User: The target is a DNA-directed DNA polymerase from Rhizobiaceae.

Target sequence: MTDIHSFDPAWEGIRPLIEKVWGYCDANDISAKTVTLKVKYANFTQITRSKTTAMPFGSFFDLEDTVKSLLEAIFPVSRGIRLLGVTLSSLERKSAEREPPQLLLFT

Starting nanobody: QVQLVESGGALVQPGGSLRLSCAASGFISGIITLRWYRQAPGKEREWVAGMSVYTGSTSYEDSVKGRFTISRDDARNTVYLQMNSLKPEDTAVYYCNVFKRGYYWGQGTQVTVSS

Co-folded model of the target and the binder:
Amino acid sequence: MTDIHSFDPAWEGIRPLIEKVWGYCDANDISAKTVTLKVKYANFTQITRSKTTAMPFGSFFDLEDTVKSLLEAIFPVSRGIRLLGVTLSSLERKSAEREPPQLLLFT
Amino acid sequence: QVQLVESGGALVQPGGSLRLSCAASGFISGIITLRWYRQAPGKEREWVAGMSVYTGSTSYEDSVKGRFTISRDDARNTVYLQMNSLKPEDTAVYYCNVFKRGYYWGQGTQVTVSS
Repeated sequence: MTDIHSFDPAWEGIRPLIEKVWGYCDANDISAKTVTLKVKYANFTQITRSKTTAMPFGSFFDLEDTVKSLLEAIFPVSRGIRLLGVTLSSLERKSAEREPPQLLLFT
Repeated sequence: QVQLVESGGALVQPGGSLRLSCAASGFISGIITLRWYRQAPGKEREWVAGMSVYTGSTSYEDSVKGRFTISRDDARNTVYLQMNSLKPEDTAVYYCNVFKRGYYWGQGTQVTVSS
């Protein structure tokens, strides 16, 4: 495992992670409004970069493009990248049909 | 690039059981999500069950939890939906769906639960 110093190898490394977090959301019928890129450098310092949207990411390609933009923005780097991570948050259930009308009890 | 063919739909009495199959072929390497949807007449298609290939974890829509089970047979490239304790409201066309950088759908199989 070697430190990453440029965009192309970083992108190749992070693409499978984007697919995996999207797959988790699909399998659970949930969607997300926030994606966070985590970068840890060779000296163990760490940064995060996030994007929150008004509506959940509408397609895998919207998510992928967003992560790509976040990743592009951290280059050039002065130190090698030791770890990359992707996290989805601000999760919503797609099939949260509410149920219920409330049952009201009056006394 | 991925072809899906559902089978196993039938007419069955309330309380009965049925197993649906979804055979996948073509360029199936790299599929990361497996799902079942259903669509009743006059209603929107709704998610029923999903499985993450990466983790193997499964999830279900509330009305089918405990009654339906999604599973797979990797040697046969087939996804299953075991449906038990069937109710009239389970009547629908059932669709298999996979994600591999894009979504692929089968043509569906009809399940009818009626006395």

All structures and binding outcomes here are predictions, with no experiments behind them.

With each chain numbered sequentially, what comes of changing the binder's tyrosine 54 to glutamate and tyrosine 103 to methionine?

Reply: The design ranks far worse than the start, which remains the template. Binder Tyr54 in CDR2 originally rests against target Lys20, while Tyr103 in CDR3 hydrogen-bonds to target Trp22 and Asp26. Methionine lacks the hydroxyl for those bonds, but the variant has no reliable pose, and neither change can be blamed alone.

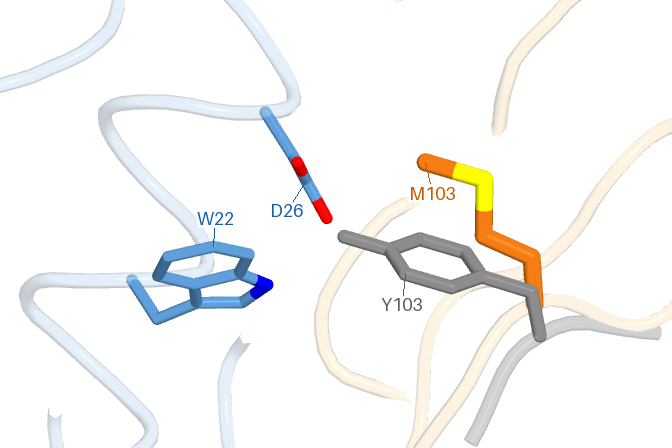
Tyrosine 103 to methionine is overlaid on the template's pose near target Trp22 and Asp26, with the old side chain gray, the new one orange and target residues blue. Dashes in these pictures mark polar contacts in a single prediction; the description keeps to bonds found in a majority of the models.

User: What about threonine 33 to isoleucine with arginine 35 to tyrosine?

Reply: Predicted binding is much weaker. In the template's CDR1, Thr33 hydrogen-bonds to the backbone of target Gly23 and lies against Asp26 and Ala27, while binder Arg35 forms a salt bridge with target Asp26. The changes remove both a hydroxyl and a positive charge, which may be why no dependable pose emerges.

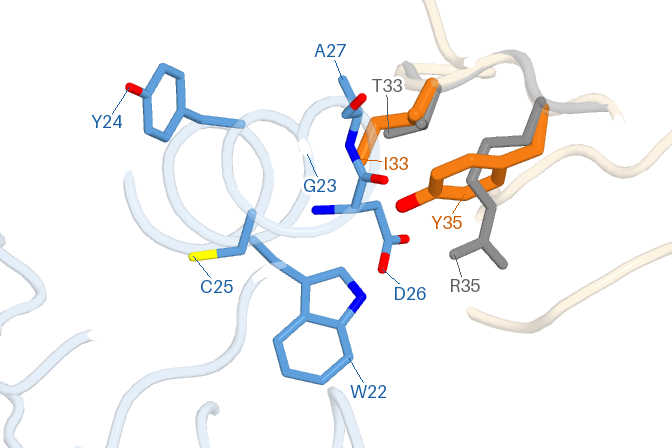
Threonine 33 to isoleucine and arginine 35 to tyrosine are overlaid on the template's pose beside target Trp22 through Ala27.

User: How does threonine 55 to serine fare?

Reply: It ranks worse. Binder Thr55 in CDR2 has no consistent target contact, whereas Ser55 makes hydrogen bonds to target Asp26, one involving backbone. The nanobody sits differently, however, so these bonds belong to another arrangement and are not simply added to the old interface.

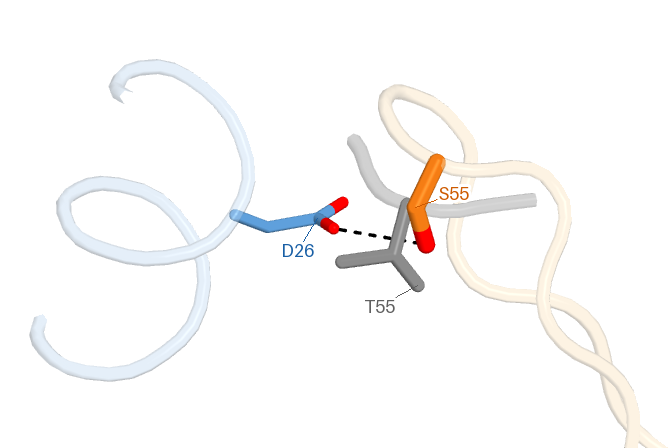
Threonine 55 to serine appears by target Asp26, with the old binder overlaid on the new pose.

User: Suppose we change phenylalanine 99 to tryptophan and arginine 101 to isoleucine.

Reply: The calculation strongly disfavors the pair. In the template's CDR3, Phe99 lies against target Trp22 and Phe60, and binder Arg101 touches Phe60 while forming salt bridges with target Glu19 and Glu64. Isoleucine cannot make those bridges, and tryptophan may crowd the aromatic patch. The variant cannot be placed reliably, and the two effects are not separated.

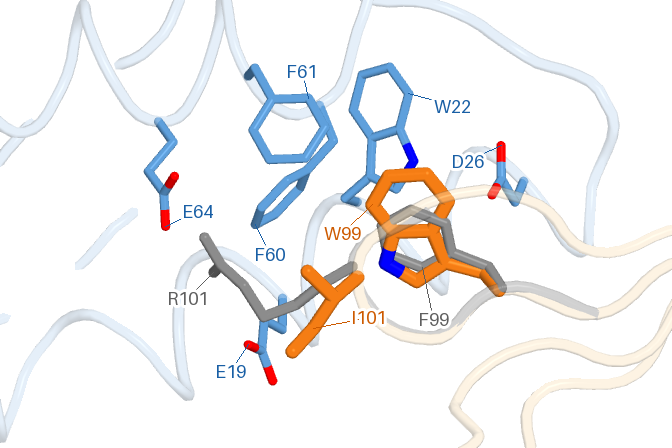
Phenylalanine 99 to tryptophan and arginine 101 to isoleucine are overlaid on the template's pose near target Glu19, Trp22, Phe60 and Glu64.

User: And glycine 102 to arginine?

Reply: This design underperforms in silico. Binder Gly102 has no lasting target contact, and the variant's pose is uncertain, so contacts do not explain the result. Glycine may permit a backbone turn that positions its CDR3 neighbors, Arg101 and Tyr103.

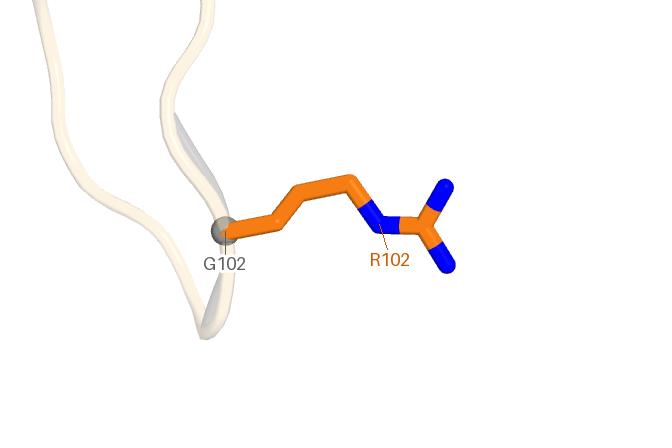
Glycine 102 to arginine is overlaid on the template's pose, with no target residue near enough to draw.

User: What does tyrosine 103 to threonine do?

Reply: The modelled interaction gets much weaker. Binder Tyr103 leans on target Asp26 and hydrogen-bonds to it and to Trp22, whereas the variant finds no convincing pose. Threonine keeps a hydroxyl, but probably holds it too close to the backbone to reach those partners.

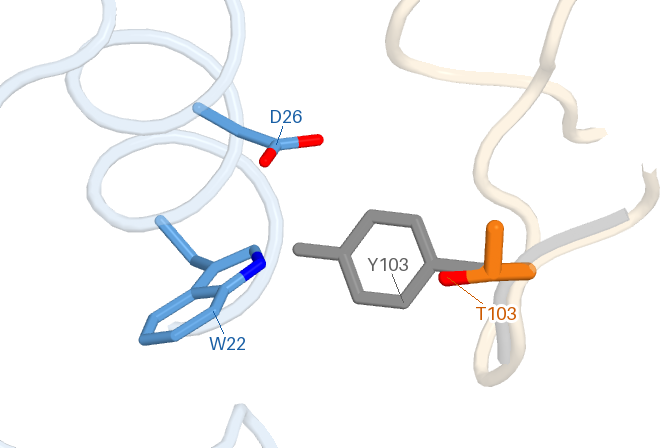
Tyrosine 103 to threonine is shown with target Trp22 and Asp26.

User: How about tyrosine 103 to lysine?

Reply: It also ranks far worse. Lysine could in principle pair with target Asp26, yet no trustworthy pose replaces the tyrosine's contacts with Trp22 and Asp26. Together with the threonine result, this suggests that the position needs a rigid ring carrying a hydroxyl at its tip.

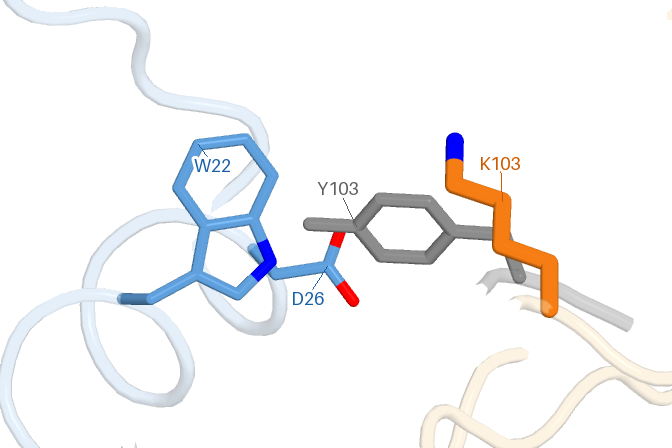
Tyrosine 103 to lysine is shown with target Trp22 and Asp26.

User: What follows from glycine 50 to phenylalanine plus phenylalanine 99 to glycine?

Reply: Predicted binding is far weaker. Binder Gly50 in CDR2 only grazes target Ala27, and a large ring may not fit there. Meanwhile, glycine at 99 gives up the ring that meets target Trp22 and Phe60. Either change, or both, could account for the lack of a settled pose.

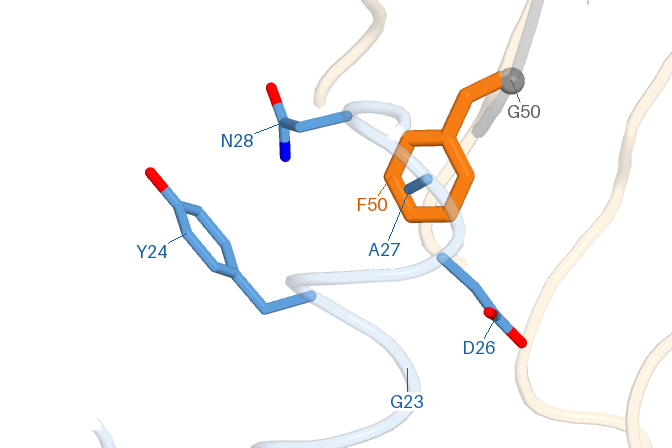
Glycine 50 to phenylalanine is overlaid on the template's pose near target Gly23, Tyr24, Asp26, Ala27 and Asn28.

User: What happens with isoleucine 32 to serine?

Reply: The design underperforms by a wide margin in silico. Binder Ile32 in CDR1 sits against target Glu19, and with serine the complex is no longer placed with confidence. Although glutamate ends in a charge, its carbon stem can meet a nonpolar side chain, and serine probably offers too little surface.

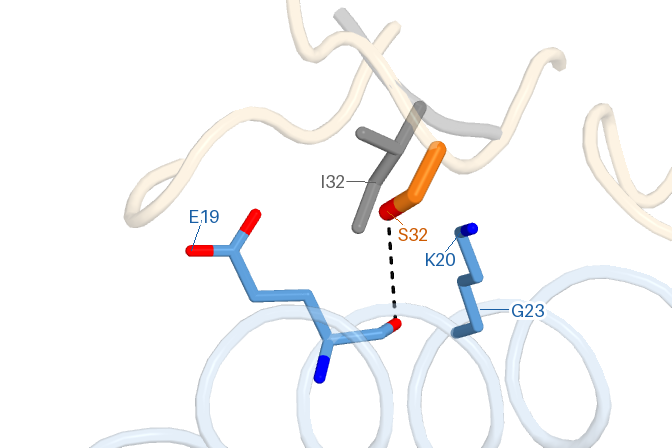
Isoleucine 32 to serine is shown with target Glu19, Lys20 and Gly23.

User: And serine 52 to threonine together with phenylalanine 99 to glycine?

Reply: This pair ranks worse. Binder Ser52 in CDR2 just brushes target Ala27, while the ring of binder Phe99 is again taken away from target Trp22 and Phe60. The resulting pose is unreliable. Losing the ring is a plausible cause, though no design isolates it.

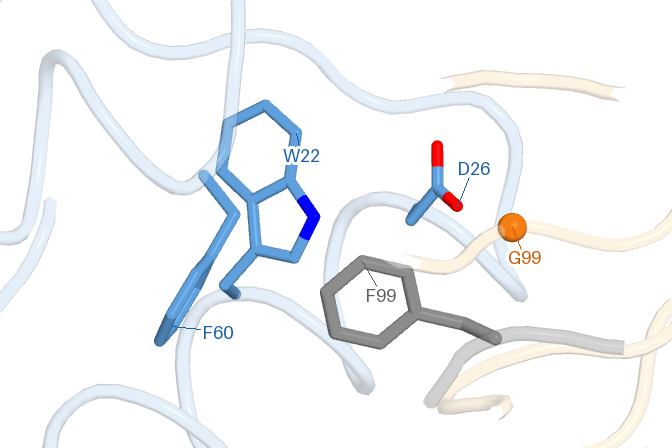
Phenylalanine 99 to glycine is shown with target Trp22, Asp26 and Phe60.

User: Where does threonine 33 to lysine land?

Reply: It is heavily disfavored by the calculation. Binder Thr33 fits close against the target helix at Gly23, Asp26 and Ala27, and no dependable pose survives its replacement. Lysine is probably too long for that spot, even with an acidic residue nearby.

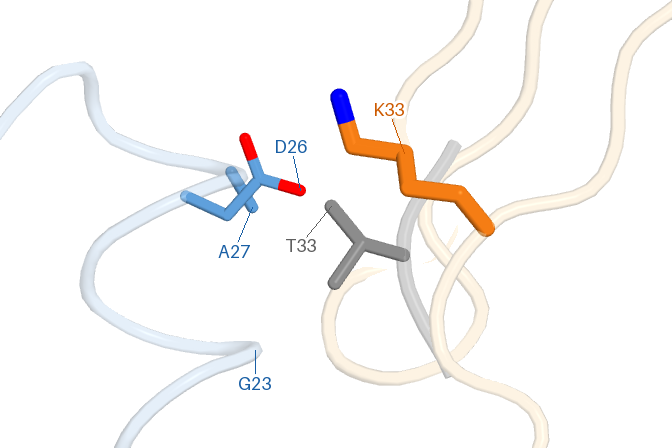
Threonine 33 to lysine is shown with target Gly23, Asp26 and Ala27.

User: What about leucine 34 to methionine?

Reply: It ranks better and becomes the template. Neither residue at this CDR1 position keeps a contact with the target, so contacts do not explain the gain. This side chain usually points into a nanobody's core, where methionine might adjust how neighboring Thr33 and Arg35 are presented.

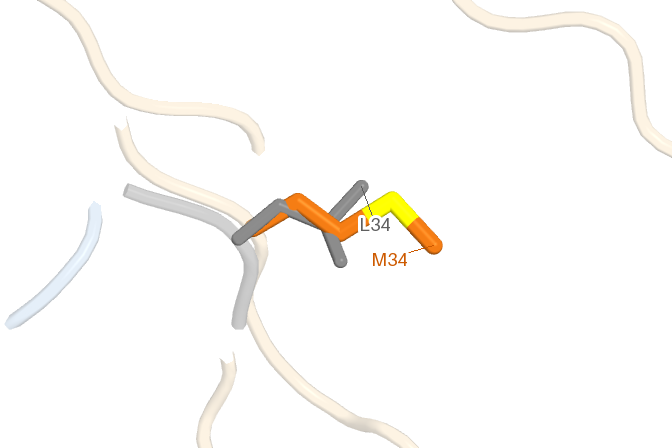
Leucine 34 to methionine is shown, with no target residue near enough to draw.

User: On that template, how does arginine 101 to lysine fare?

Reply: The modelled interaction becomes far weaker. Binder Arg101 lies against target Glu19 and Phe60 and forms salt bridges with Glu19 and Glu64, despite the positive target Arg15 nearby. Lysine keeps the charge but yields no reliable pose. Arginine's broad, flat guanidinium group therefore seems important for spanning two carboxylates beside an aromatic ring.

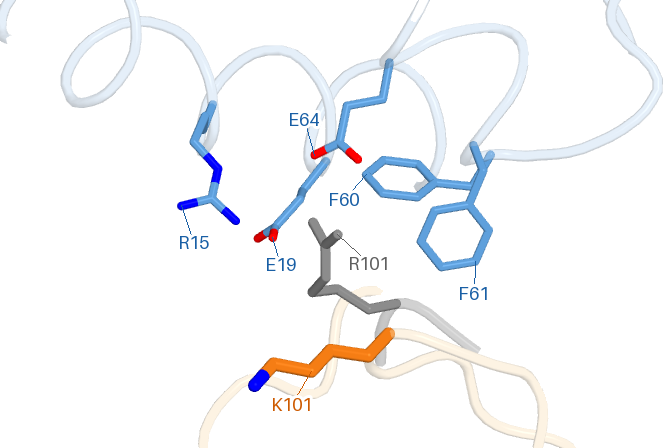
Arginine 101 to lysine is overlaid on the template's pose near target Arg15, Glu19, Phe60, Phe61 and Glu64.

User: And arginine 35 to lysine?

Reply: Predicted binding is stronger, and Lys35 joins Met34 in the template. Binder Arg35 pairs with target Asp26 but also approaches the positive target Lys94. Lysine keeps the salt bridge without that close approach, which probably eases repulsion. Binder Thr33 also adjusts, trading its hydrogen bond to the target Gly23 backbone for one to Asp26 while settling against Gly23.

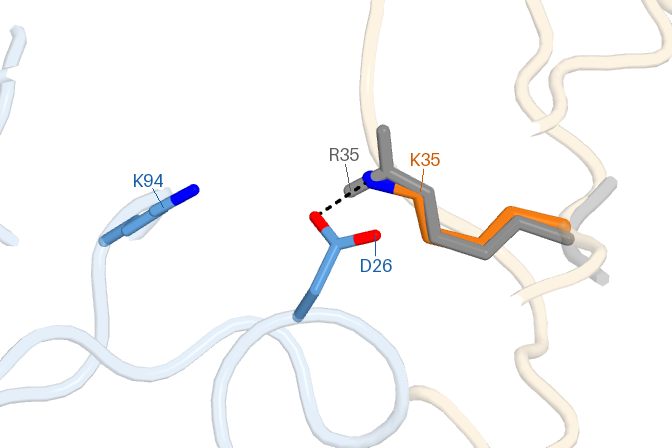
Arginine 35 to lysine is shown with target Asp26 and Lys94.

User: What does isoleucine 32 to threonine do?

Reply: The calculation disfavors it, so the template stays. Where binder Ile32 rests on target Glu19, threonine only skims Glu19 and Gly23. Binder Thr33 regains its hydrogen bond to the Gly23 backbone but loses its packing there. As with serine, a smaller, more polar side chain seems to cover this part of the helix less well.

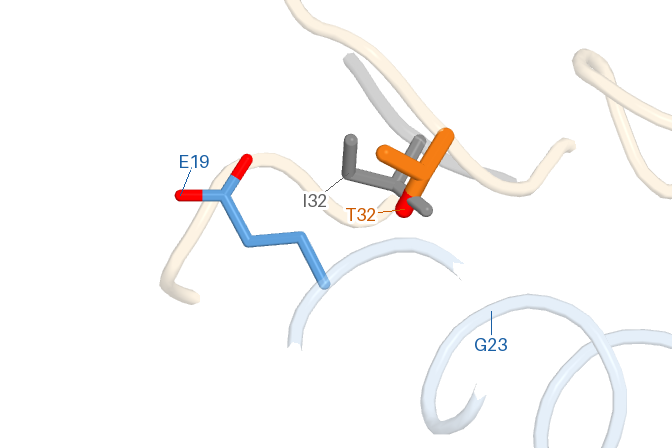
Isoleucine 32 to threonine is shown with target Glu19 and Gly23.

User: Suppose we combine lysine 35 to arginine with threonine 55 to serine.

Reply: That design ranks far worse. The nanobody adopts another pose, in which its Ser55 hydrogen-bonds to target Asp26, where Thr55 has no regular contact. Binder residue 35 leaves Asp26 and, as arginine, bridges target Glu19 and Glu64, touching Phe60 near the like-charged Arg15. Both Ser55 designs shift pose, suggesting that serine encourages the move, and restoring arginine also undoes an earlier gain.

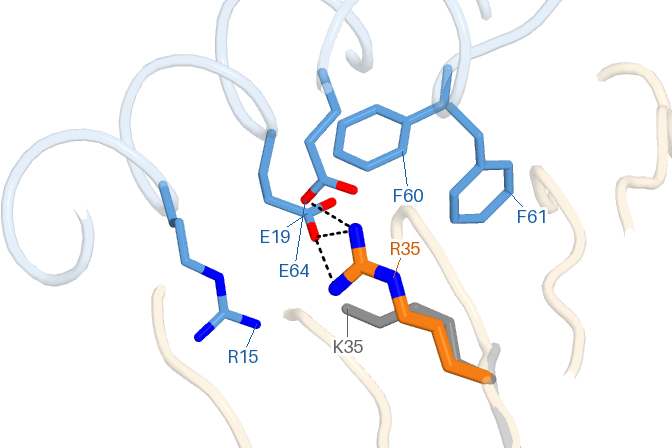
Lysine 35 to arginine appears near target Arg15, Glu19, Phe60, Phe61 and Glu64, with the old binder overlaid on the new pose.

User: How about serine 52 to alanine with lysine 100 to alanine?

Reply: The pair outperforms the template in silico, and both changes are kept. Binder Ser52 lightly touches target Ala27, and alanine brushes both Gly23 and Ala27. Position 100 in CDR3 has no persistent contact before or after. Elsewhere, binder Ser59 gains a hydrogen bond to the target Ala27 backbone. CDR2 may be seated more snugly, but neither change can take the credit alone.

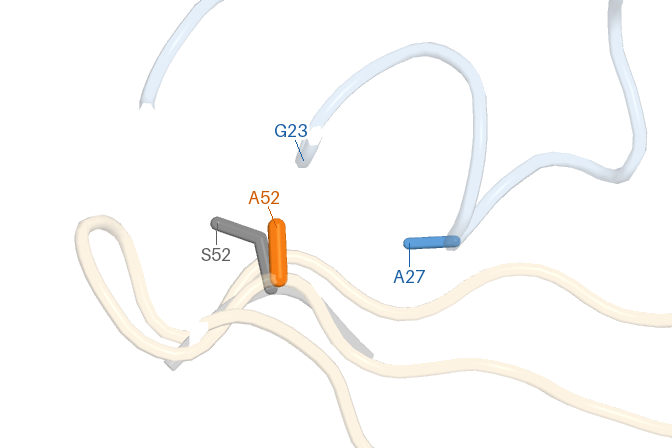
Serine 52 to alanine is shown with target Gly23 and Ala27.

User: Which design is best overall?

Reply: It is the one carrying leucine 34 to methionine, arginine 35 to lysine, serine 52 to alanine and lysine 100 to alanine. It ranks far better than the start, and its interface is predicted with confidence.

Final sequence: QVQLVESGGALVQPGGSLRLSCAASGFISGIITMKWYRQAPGKEREWVAGMAVYTGSTSYEDSVKGRFTISRDDARNTVYLQMNSLKPEDTAVYYCNVFARGYYWGQGTQVTVSS

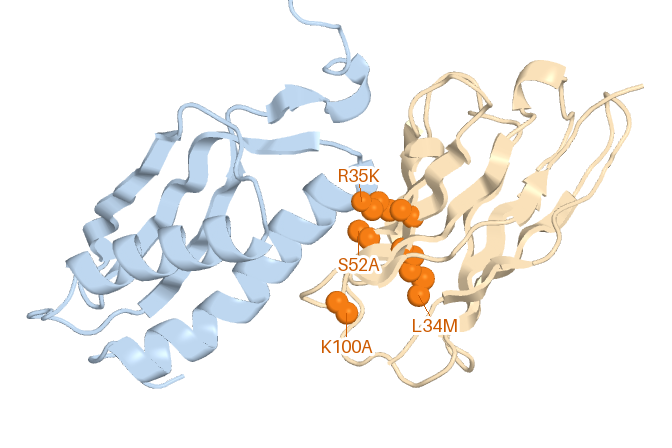
The whole final complex shows the target in pale blue and the binder in pale orange, with side chains that differ from the start as orange spheres.

User: What does this target want from a binder?

Reply: The predictions favor a binder that surrounds target Asp26 with three partners: a compact, hydrogen-bonding Thr33, a positive Lys35 that stays clear of target Lys94, and Tyr103, which also reaches target Trp22. They favor arginine specifically at binder position 101, between target Glu19 and Glu64, and the nonpolar bulk of binder Ile32 against Glu19. Binder Phe99 appears to suit target Trp22 and Phe60, although it is only ever changed alongside another residue.

Further contacts run from binder Tyr54 to target Lys20, from binder Ser59 to target Ala27 and Asn28, and from the binder's framework Trp47 to target Asn28 and Asp29, but none is tested alone. Methionine at 34 and the paired alanines at 52 and 100 are favored despite little or no direct contact.

The calculation argues against shrinking binder Ile32 to a polar residue, putting lysine at 33, replacing Tyr103, or introducing Ser55 or Arg102. Matching charge is not enough: the same change from arginine to lysine strengthens predicted binding at 35 and greatly weakens it at 101.